User: The target is a bacterial aminoalkylphosphonate N-acetyltransferase: MLIRTATLDDSAAISALLSQLDYPGTERFLLGKIAQLASHPDARLLVAQDEAGQLLGFIGLHFMIQLALPGDFCRITYFCVSDAARSAGVGRQLEAAAEAEARARGCDRIEVHCHERRTDAHRFYYRQGYEESPKYLMKRVSHTR
The starting design is a 78-residue minibinder: SNYSGVSPELREIMEVAYNVFNHFLYEIREKGMSLEEAEREFRRYAALLLEMVANEEDRRILREYIQELLRELRRRAQ

Folding the sequences together gives this model.
């Protein structure tokens, strides 16, 4: 298994994985999103690939300058492992790669916001040493109403 | 230029084309990709975008926009 930076050629496979994560309908724009992320200094999009070239999963990272501590935040934005690859340790290896990226950039911590109904994801993160943090609050700003 | 008369769907695809163009400009400037390779790769992704557009008038507009982006790639790569 190879963990590498995503390329524009990964767009269709990443779109399929996003559909498994309950984000269908990305096919028409995802190529442009990957293009933006690939040239963004504060973003990383990593994929896990088997020897046949099939994507097993991906993890999206953003790095955010923060005011109160010398280290930045690393945020997991989207993280998906193919249903077919769930027992192969792909999630653990992708998360370990995210930790390596965060350490290389001098981040203070890695954060992820995971809907409370995603109990399997919560268990995975706890196994990787994540802890519950204070409440995450959101407000829609309505431009898409 | 200003494509204010195009459908929201076509505008979204034109935005994808622009972002792919900007990526290959970045590949030239920051990663040392040759203009010849960047142009070849951009054309390959542009062909995929054209296949997503069924309406003939919209496809014609997208082709014109793609040619504008190619001219800009050549100009800004110098």
């Amino acid at each position: 298994m190879l963990i590498r930076t995503a390329t524009l050629d990964d767009s269709a496979a990443i779109s399929a994985l996003l559909s498994q994560l309950d984000y269908p309908g990305t096919e028409r724009f995802l190529l442009g999103k990957i293009a933006q992320l690939a040239s963004h200094p504060d973003a990383r999009l990593l994929v896990a690939q088997d020897e046949a070239g099939q994507l097993l999963g991906f993890i999206g990272l953003h790095f955010m300058i923060q005011l109160a501590l010398p280290g930045d935040f690393c945020r997991i934005t989207y993280f998906c492992v193919s249903d077919a690859a769930r027992s192969a340790g792909v999630g653990r290896q992708l998360e370990a790669a995210a930790e390596a990226e965060a350490r290389a950039r001098g981040c203070d911590r890695i954060e992820v916001h995971c809907h409370e109904r995603r109990t399997d994801a919560h268990r995975f993160y706890y196994r990787q040493g994540y802890e519950e943090s204070p409440k995450y609050l959101m407000k829609r700003v309505s431009h898409t109403r | 230029s200003n494509y204010s008369g195009v459908s929201p769907e076509l505008r979204e695809i034109m935005e994808v084309a622009y972002n792919v163009f900007n990526h290959f400009l970045y590949e030239i400037r920051e990663k040392g990709m040759s203009l010849e390779e960047a142009e070849r790769e951009f054309r390959r992704y542009a062909a995929l975008l054209l296949e997503m557009v069924a309406n003939e008038e919209d496809r014609r507009i997208l082709r014109e926009y793609i040619q504008e982006l190619l001219r800009e790639l050549r100009r800004r790569a110098q």
How does it sit?

Advisor: Binder helix 1 lies across the target's helical residues L8, L31, G32, A35, Q36 and S39, and loop residue F29. Helix 2 also covers target L8 and L31, reaches loop residue R28, and pairs its own R44 with target D9. All structures and binding outcomes here are computed, not measured. The best design so far serves as the template for each variant.

User: What about V16A with M52H? Binder V16, in helix 1, touches target F29 and L31; M52, in helix 2, touches target R28.

Advisor: Predicted binding is about unchanged, so the template stays. A16 keeps only target F29, while H52 meets target E27 and R28, hydrogen-bonding to E27's backbone. Binder I13 gains target R28 and L49 gains target L31. Gains and losses may cancel.

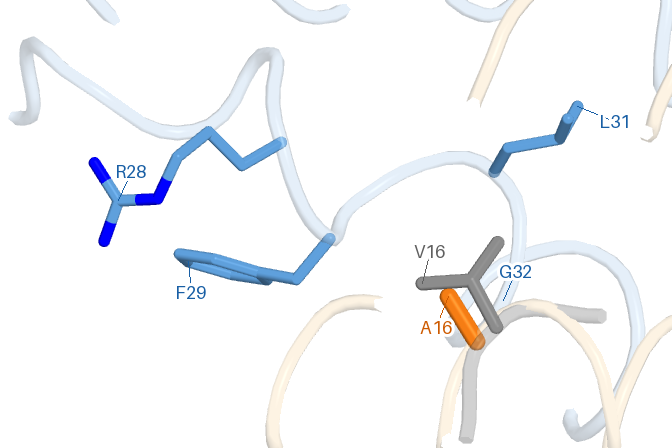
V16A beside target R28, F29, L31 and G32, with the old side chain gray, the new orange and the target blue. The close-ups each come from a single predicted structure, whose polar contacts are dashed; only those that persist from model to model count as bonds in the text.

User: And V16A with L48K? Binder L48, in helix 2, has no steady target contact.

Advisor: This is a better predicted binder and becomes the template. A16 grazes target R28 and G32, and K48 grazes target D9. Binder I13, Y45 and L49 pick up target R28, D9 and L31 respectively, while M52 leaves R28. Lysine may suit the nearby acid, though neither swap is tested alone.

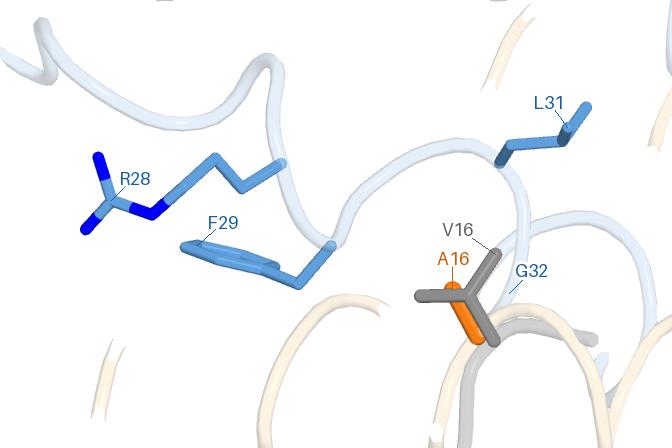
V16A with target R28, F29, L31 and G32.

User: How about L49V and M52E, in helix 2? Those positions now touch target L31 and E27 respectively.

Advisor: The variant ranks far worse, with no reliable placement on the target. Valine may be too short to reach target L31, and glutamate could repel target E27.

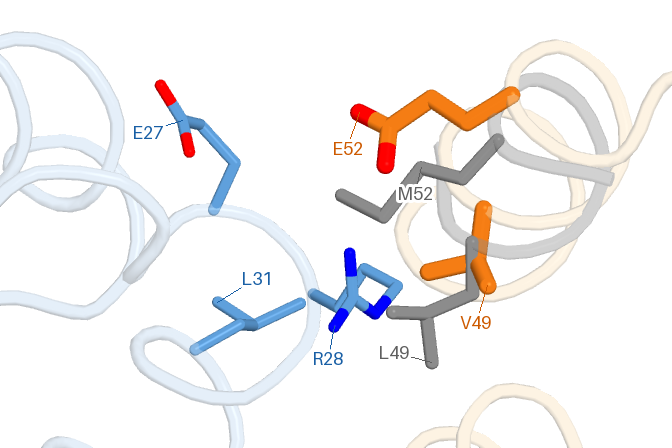
L49V and M52E laid onto the template's pose, near target E27, R28 and L31.

User: What do H23F and Y45M do? Binder H23, in helix 1, contacts target L8 and A35 and hydrogen-bonds to S39. Y45 covers target L8, D9 and L31, hydrogen-bonding to D9.

Advisor: The modelled interaction gets stronger, and both swaps enter the template. F23 rests on target L8, A35 and A38, and M45 on target L8 and L31. Both hydrogen bonds disappear, as does binder V20's contact with target L8, suggesting that nonpolar fit matters more on this greasy patch.

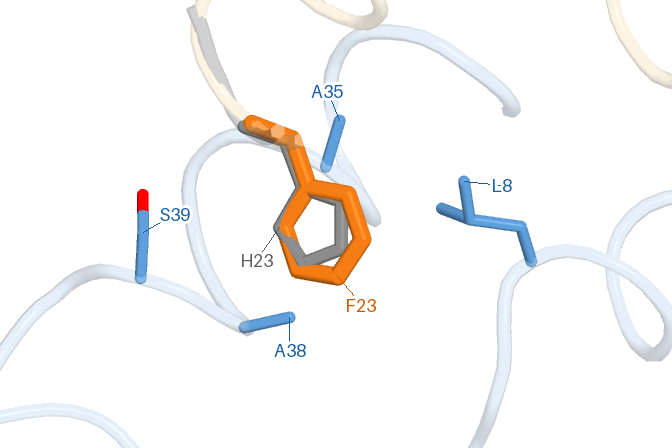
H23F with target L8, A35, A38 and S39.

User: And E12H with F24I, in helix 1? E12 forms a salt bridge with target R28, and F24 leans on target L8.

Advisor: They are predicted to impair binding severely. Neither new residue holds a steady contact, although binder M52 regains target R28. Losing the charge pair, the aromatic cover or both could be responsible.

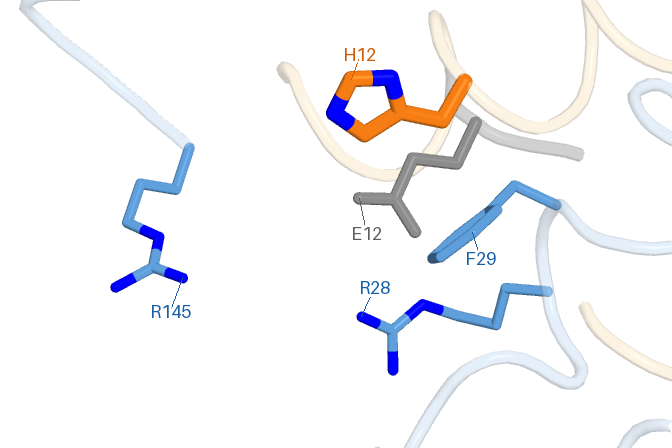
E12H near target R28 and F29.

User: What about I13Y with R44G? Binder I13 lies against target R28, and R44 bridges to target D9.

Advisor: This is a far poorer predicted binder. Y13 still touches target R28, but G44 makes no lasting contact. Glycine removes the salt bridge and may loosen helix 2; tyrosine's share is unclear.

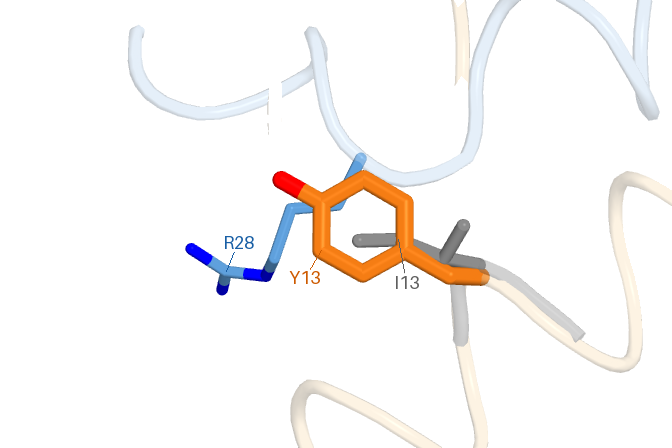
I13Y beside target R28.

User: Suppose the swaps are R44E and M45I, where the template meets target D9 and the L8 and L31 pair.

Advisor: The modelled interaction gets much weaker, and no dependable pose emerges. Glutamate would face the like charge of target D9, and branched isoleucine may fit the leucines less well than flexible methionine.

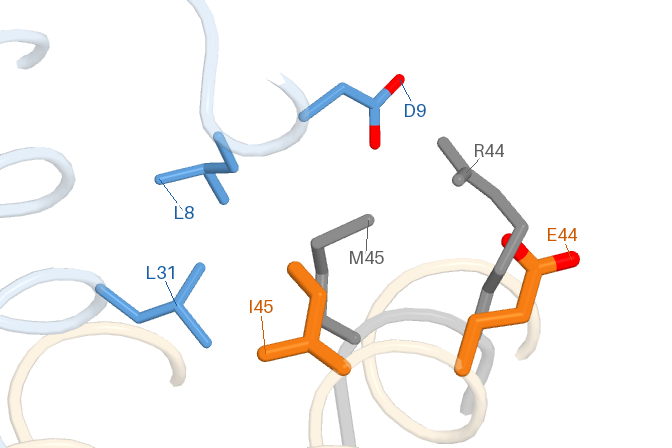
R44E and M45I with target L8, D9 and L31.

User: How do N19A and Y26W fare? In helix 1, N19 touches target G32 and Q36, and Y26 touches target S39.

Advisor: The pair is predicted to be advantageous and joins the template. A19 and W26 keep the same partners, so the contacts don't explain the gain. Alanine's preference for helices might contribute.

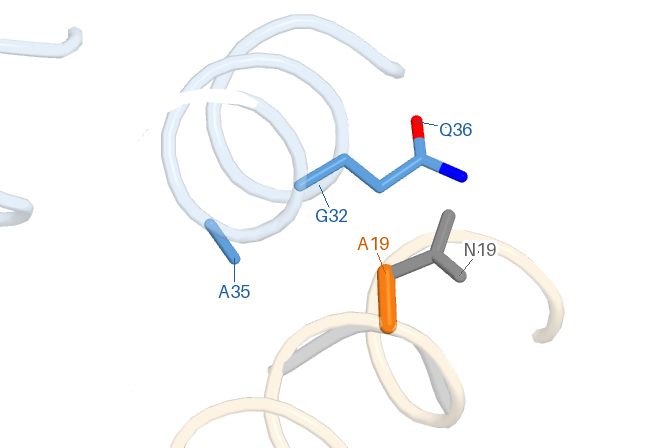
N19A with target G32, A35 and Q36.

User: And A16S with Q67E? Binder A16 only brushes target R28 and G32; Q67, in helix 3, has no steady contact.

Advisor: The ranking hardly moves, and neither is kept. S16 hydrogen-bonds to target R28's backbone, while E67 stays off the interface. The new bond may only repay the cost of taking a hydroxyl out of water.

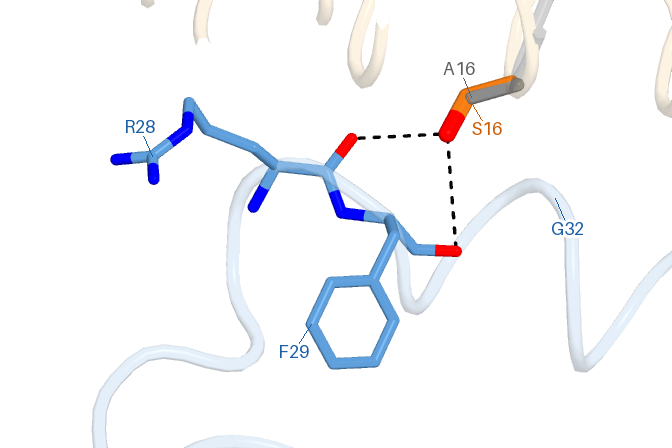
A16S with target R28, F29 and G32.

User: What of F23Y with R44T? Binder F23 covers target L8, A35 and A38, and R44 pairs with target D9.

Advisor: That variant ranks worse. Y23 keeps all three partners, while T44 has none. The missing salt bridge is a plausible cause, though a hydroxyl on the nonpolar patch could also cost something.

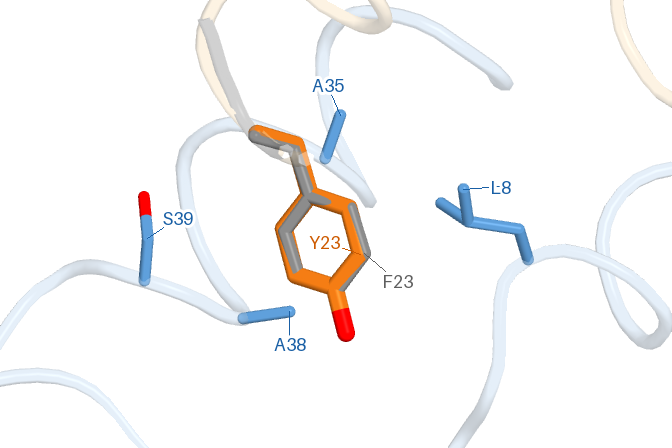
F23Y with target L8, A35, A38 and S39.

User: And F23I with R44P, at those same two contacts?

Advisor: They are predicted to be very damaging, leaving the binder's position uncertain. Proline cannot pair with target D9 and tends to break helices, while isoleucine offers less surface than the ring.

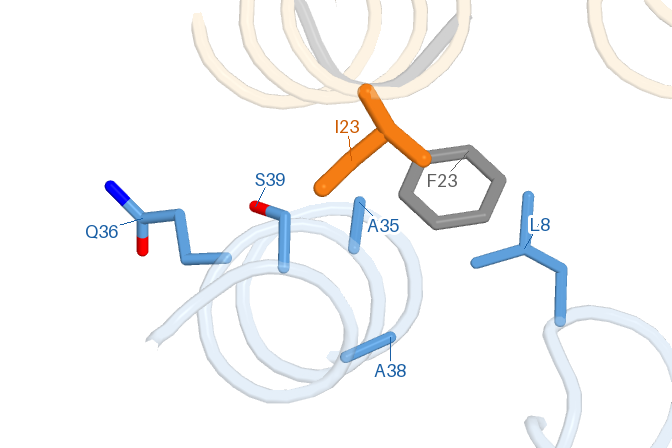
F23I laid onto the template's pose, near target L8, A35, Q36, A38 and S39.

User: How about I13Y with A16H? Both binder positions adjoin target R28, and A16 also skims target G32.

Advisor: The result is a much poorer predicted binder. Y13 stays on target R28, and H16 presses against target F29 and G32. Binder E9 loses target R28, and binder E41 ends up near the like-charged target D9. The added bulk may push the binder out of place.

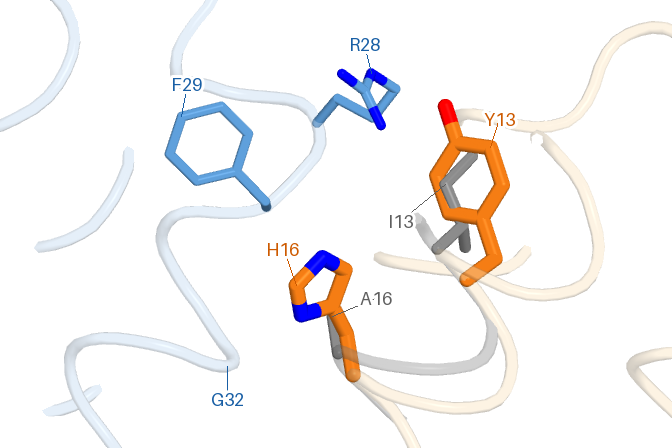
I13Y and A16H with target R28, F29 and G32.

User: What happens with E37A and M45F, in helix 2? E37 has no steady contact, and M45 sits on target L8 and L31.

Advisor: Both are predicted to be tolerated, without displacing the template. A37 stays clear of the target, and F45 keeps both leucines and adds target D9. A nonpolar ring apparently serves about as well as methionine.

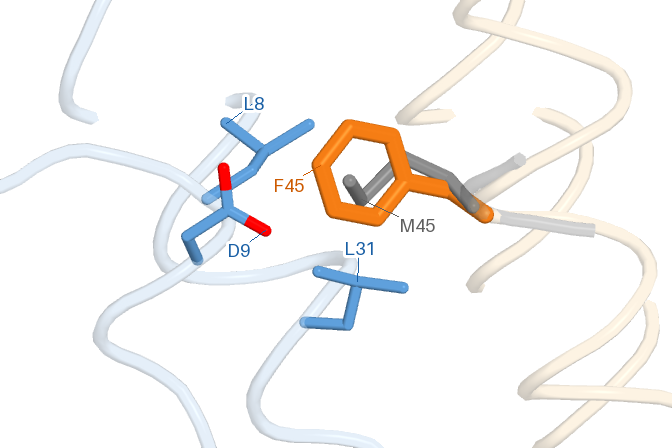
M45F with target L8, D9 and L31.

User: And K48I with L49F? Binder K48 just reaches target D9, and L49 contacts target L31.

Advisor: Together they are predicted to impair binding. I48 has no steady partner, while F49 remains on target L31. Losing the positive charge may matter, or the ring may fit less well than leucine.

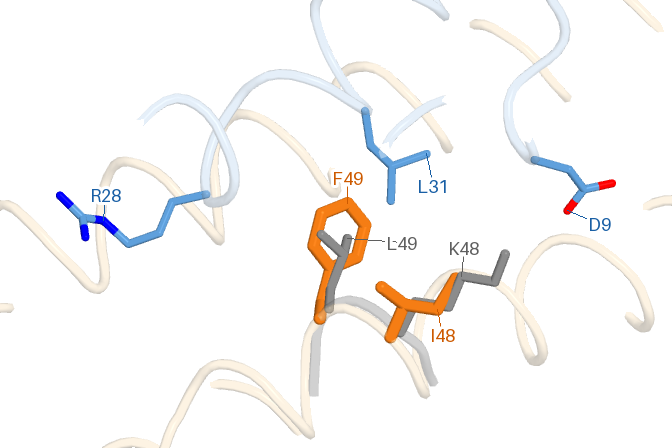
K48I and L49F with target D9, R28 and L31.

User: What about E12D with A19Y? Binder E12 pairs with target R28, and A19 faces target G32 and Q36.

Advisor: The modelled interaction is about as strong, so the template stands. D12 preserves the salt bridge and rests against target R28, and Y19 keeps both partners. A shorter acid seems sufficient at 12, and there appears to be room at 19.

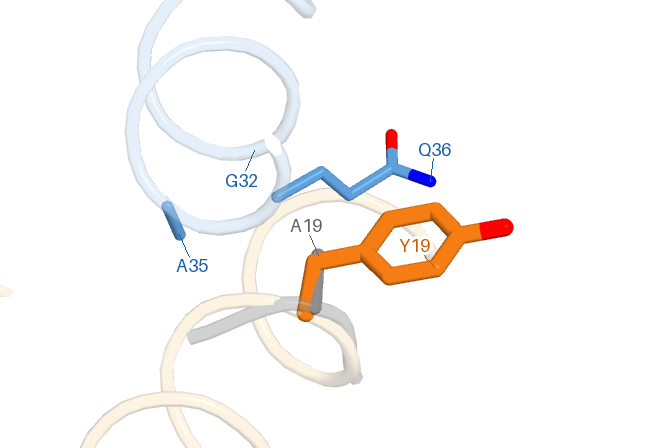
A19Y with target G32, A35 and Q36.

User: And I13L with W26S? Binder I13 touches target R28, and W26 touches target S39.

Advisor: This ranks about level and is not adopted. L13 holds target R28, while S26 makes only glancing contact with target S39. That suggests a large ring at 26 is dispensable.

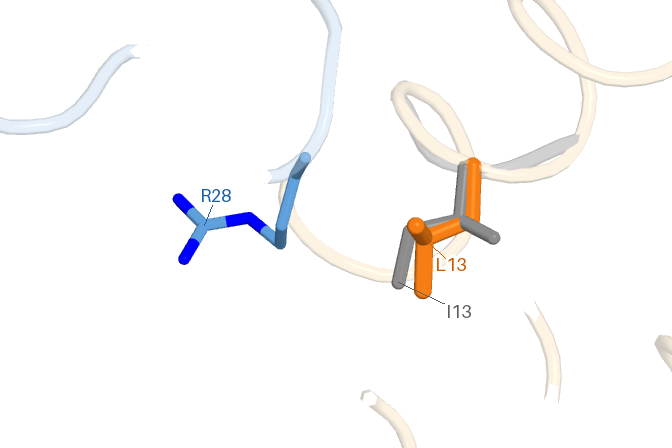
I13L beside target R28.

User: Which design comes out best, and what does this target want?

Advisor: The best carries V16A, N19A, H23F, Y26W, Y45M and L48K. It is a far better predicted binder than the start, with a confidently modelled interface: SNYSGVSPELREIMEAAYAVFNFFLWEIREKGMSLEEAEREFRRMAAKLLEMVANEEDRRILREYIQELLRELRRRAQ

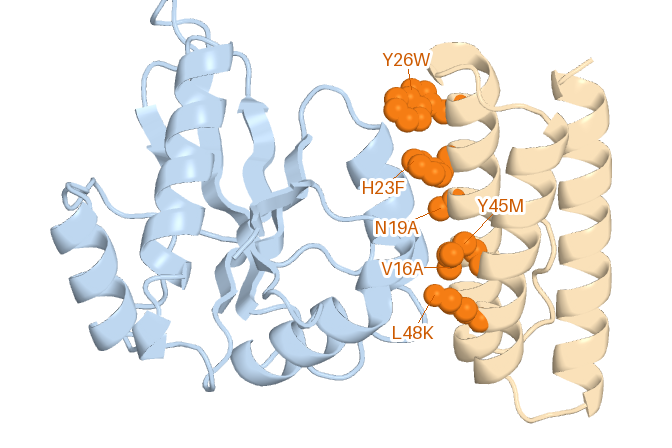
The final complex, with the target pale blue, the binder pale orange and side chains that differ from the start as orange spheres.

Because swaps come in pairs, single-position preferences are inferences. The predictions favor a nonpolar core over target L8, L31, A35 and A38, built from binder V20, F23, F24, L49 and methionine or phenylalanine at 45. They also favor charge pairs on either side: binder R44 with target D9, possibly helped by K48, and an acid at binder 12 with target R28. Near that arginine, binder 13 suits isoleucine or leucine, and 16 suits small alanine or serine. Binder 19 and 26 accept varied sizes.

Every variant replacing R44 ranks worse, as do both carrying Y13. The predictions also argue against bulk at binder 16, acids facing target D9 or E27, and trading the core residues at 23, 24, 45 or 49 for isoleucine or valine.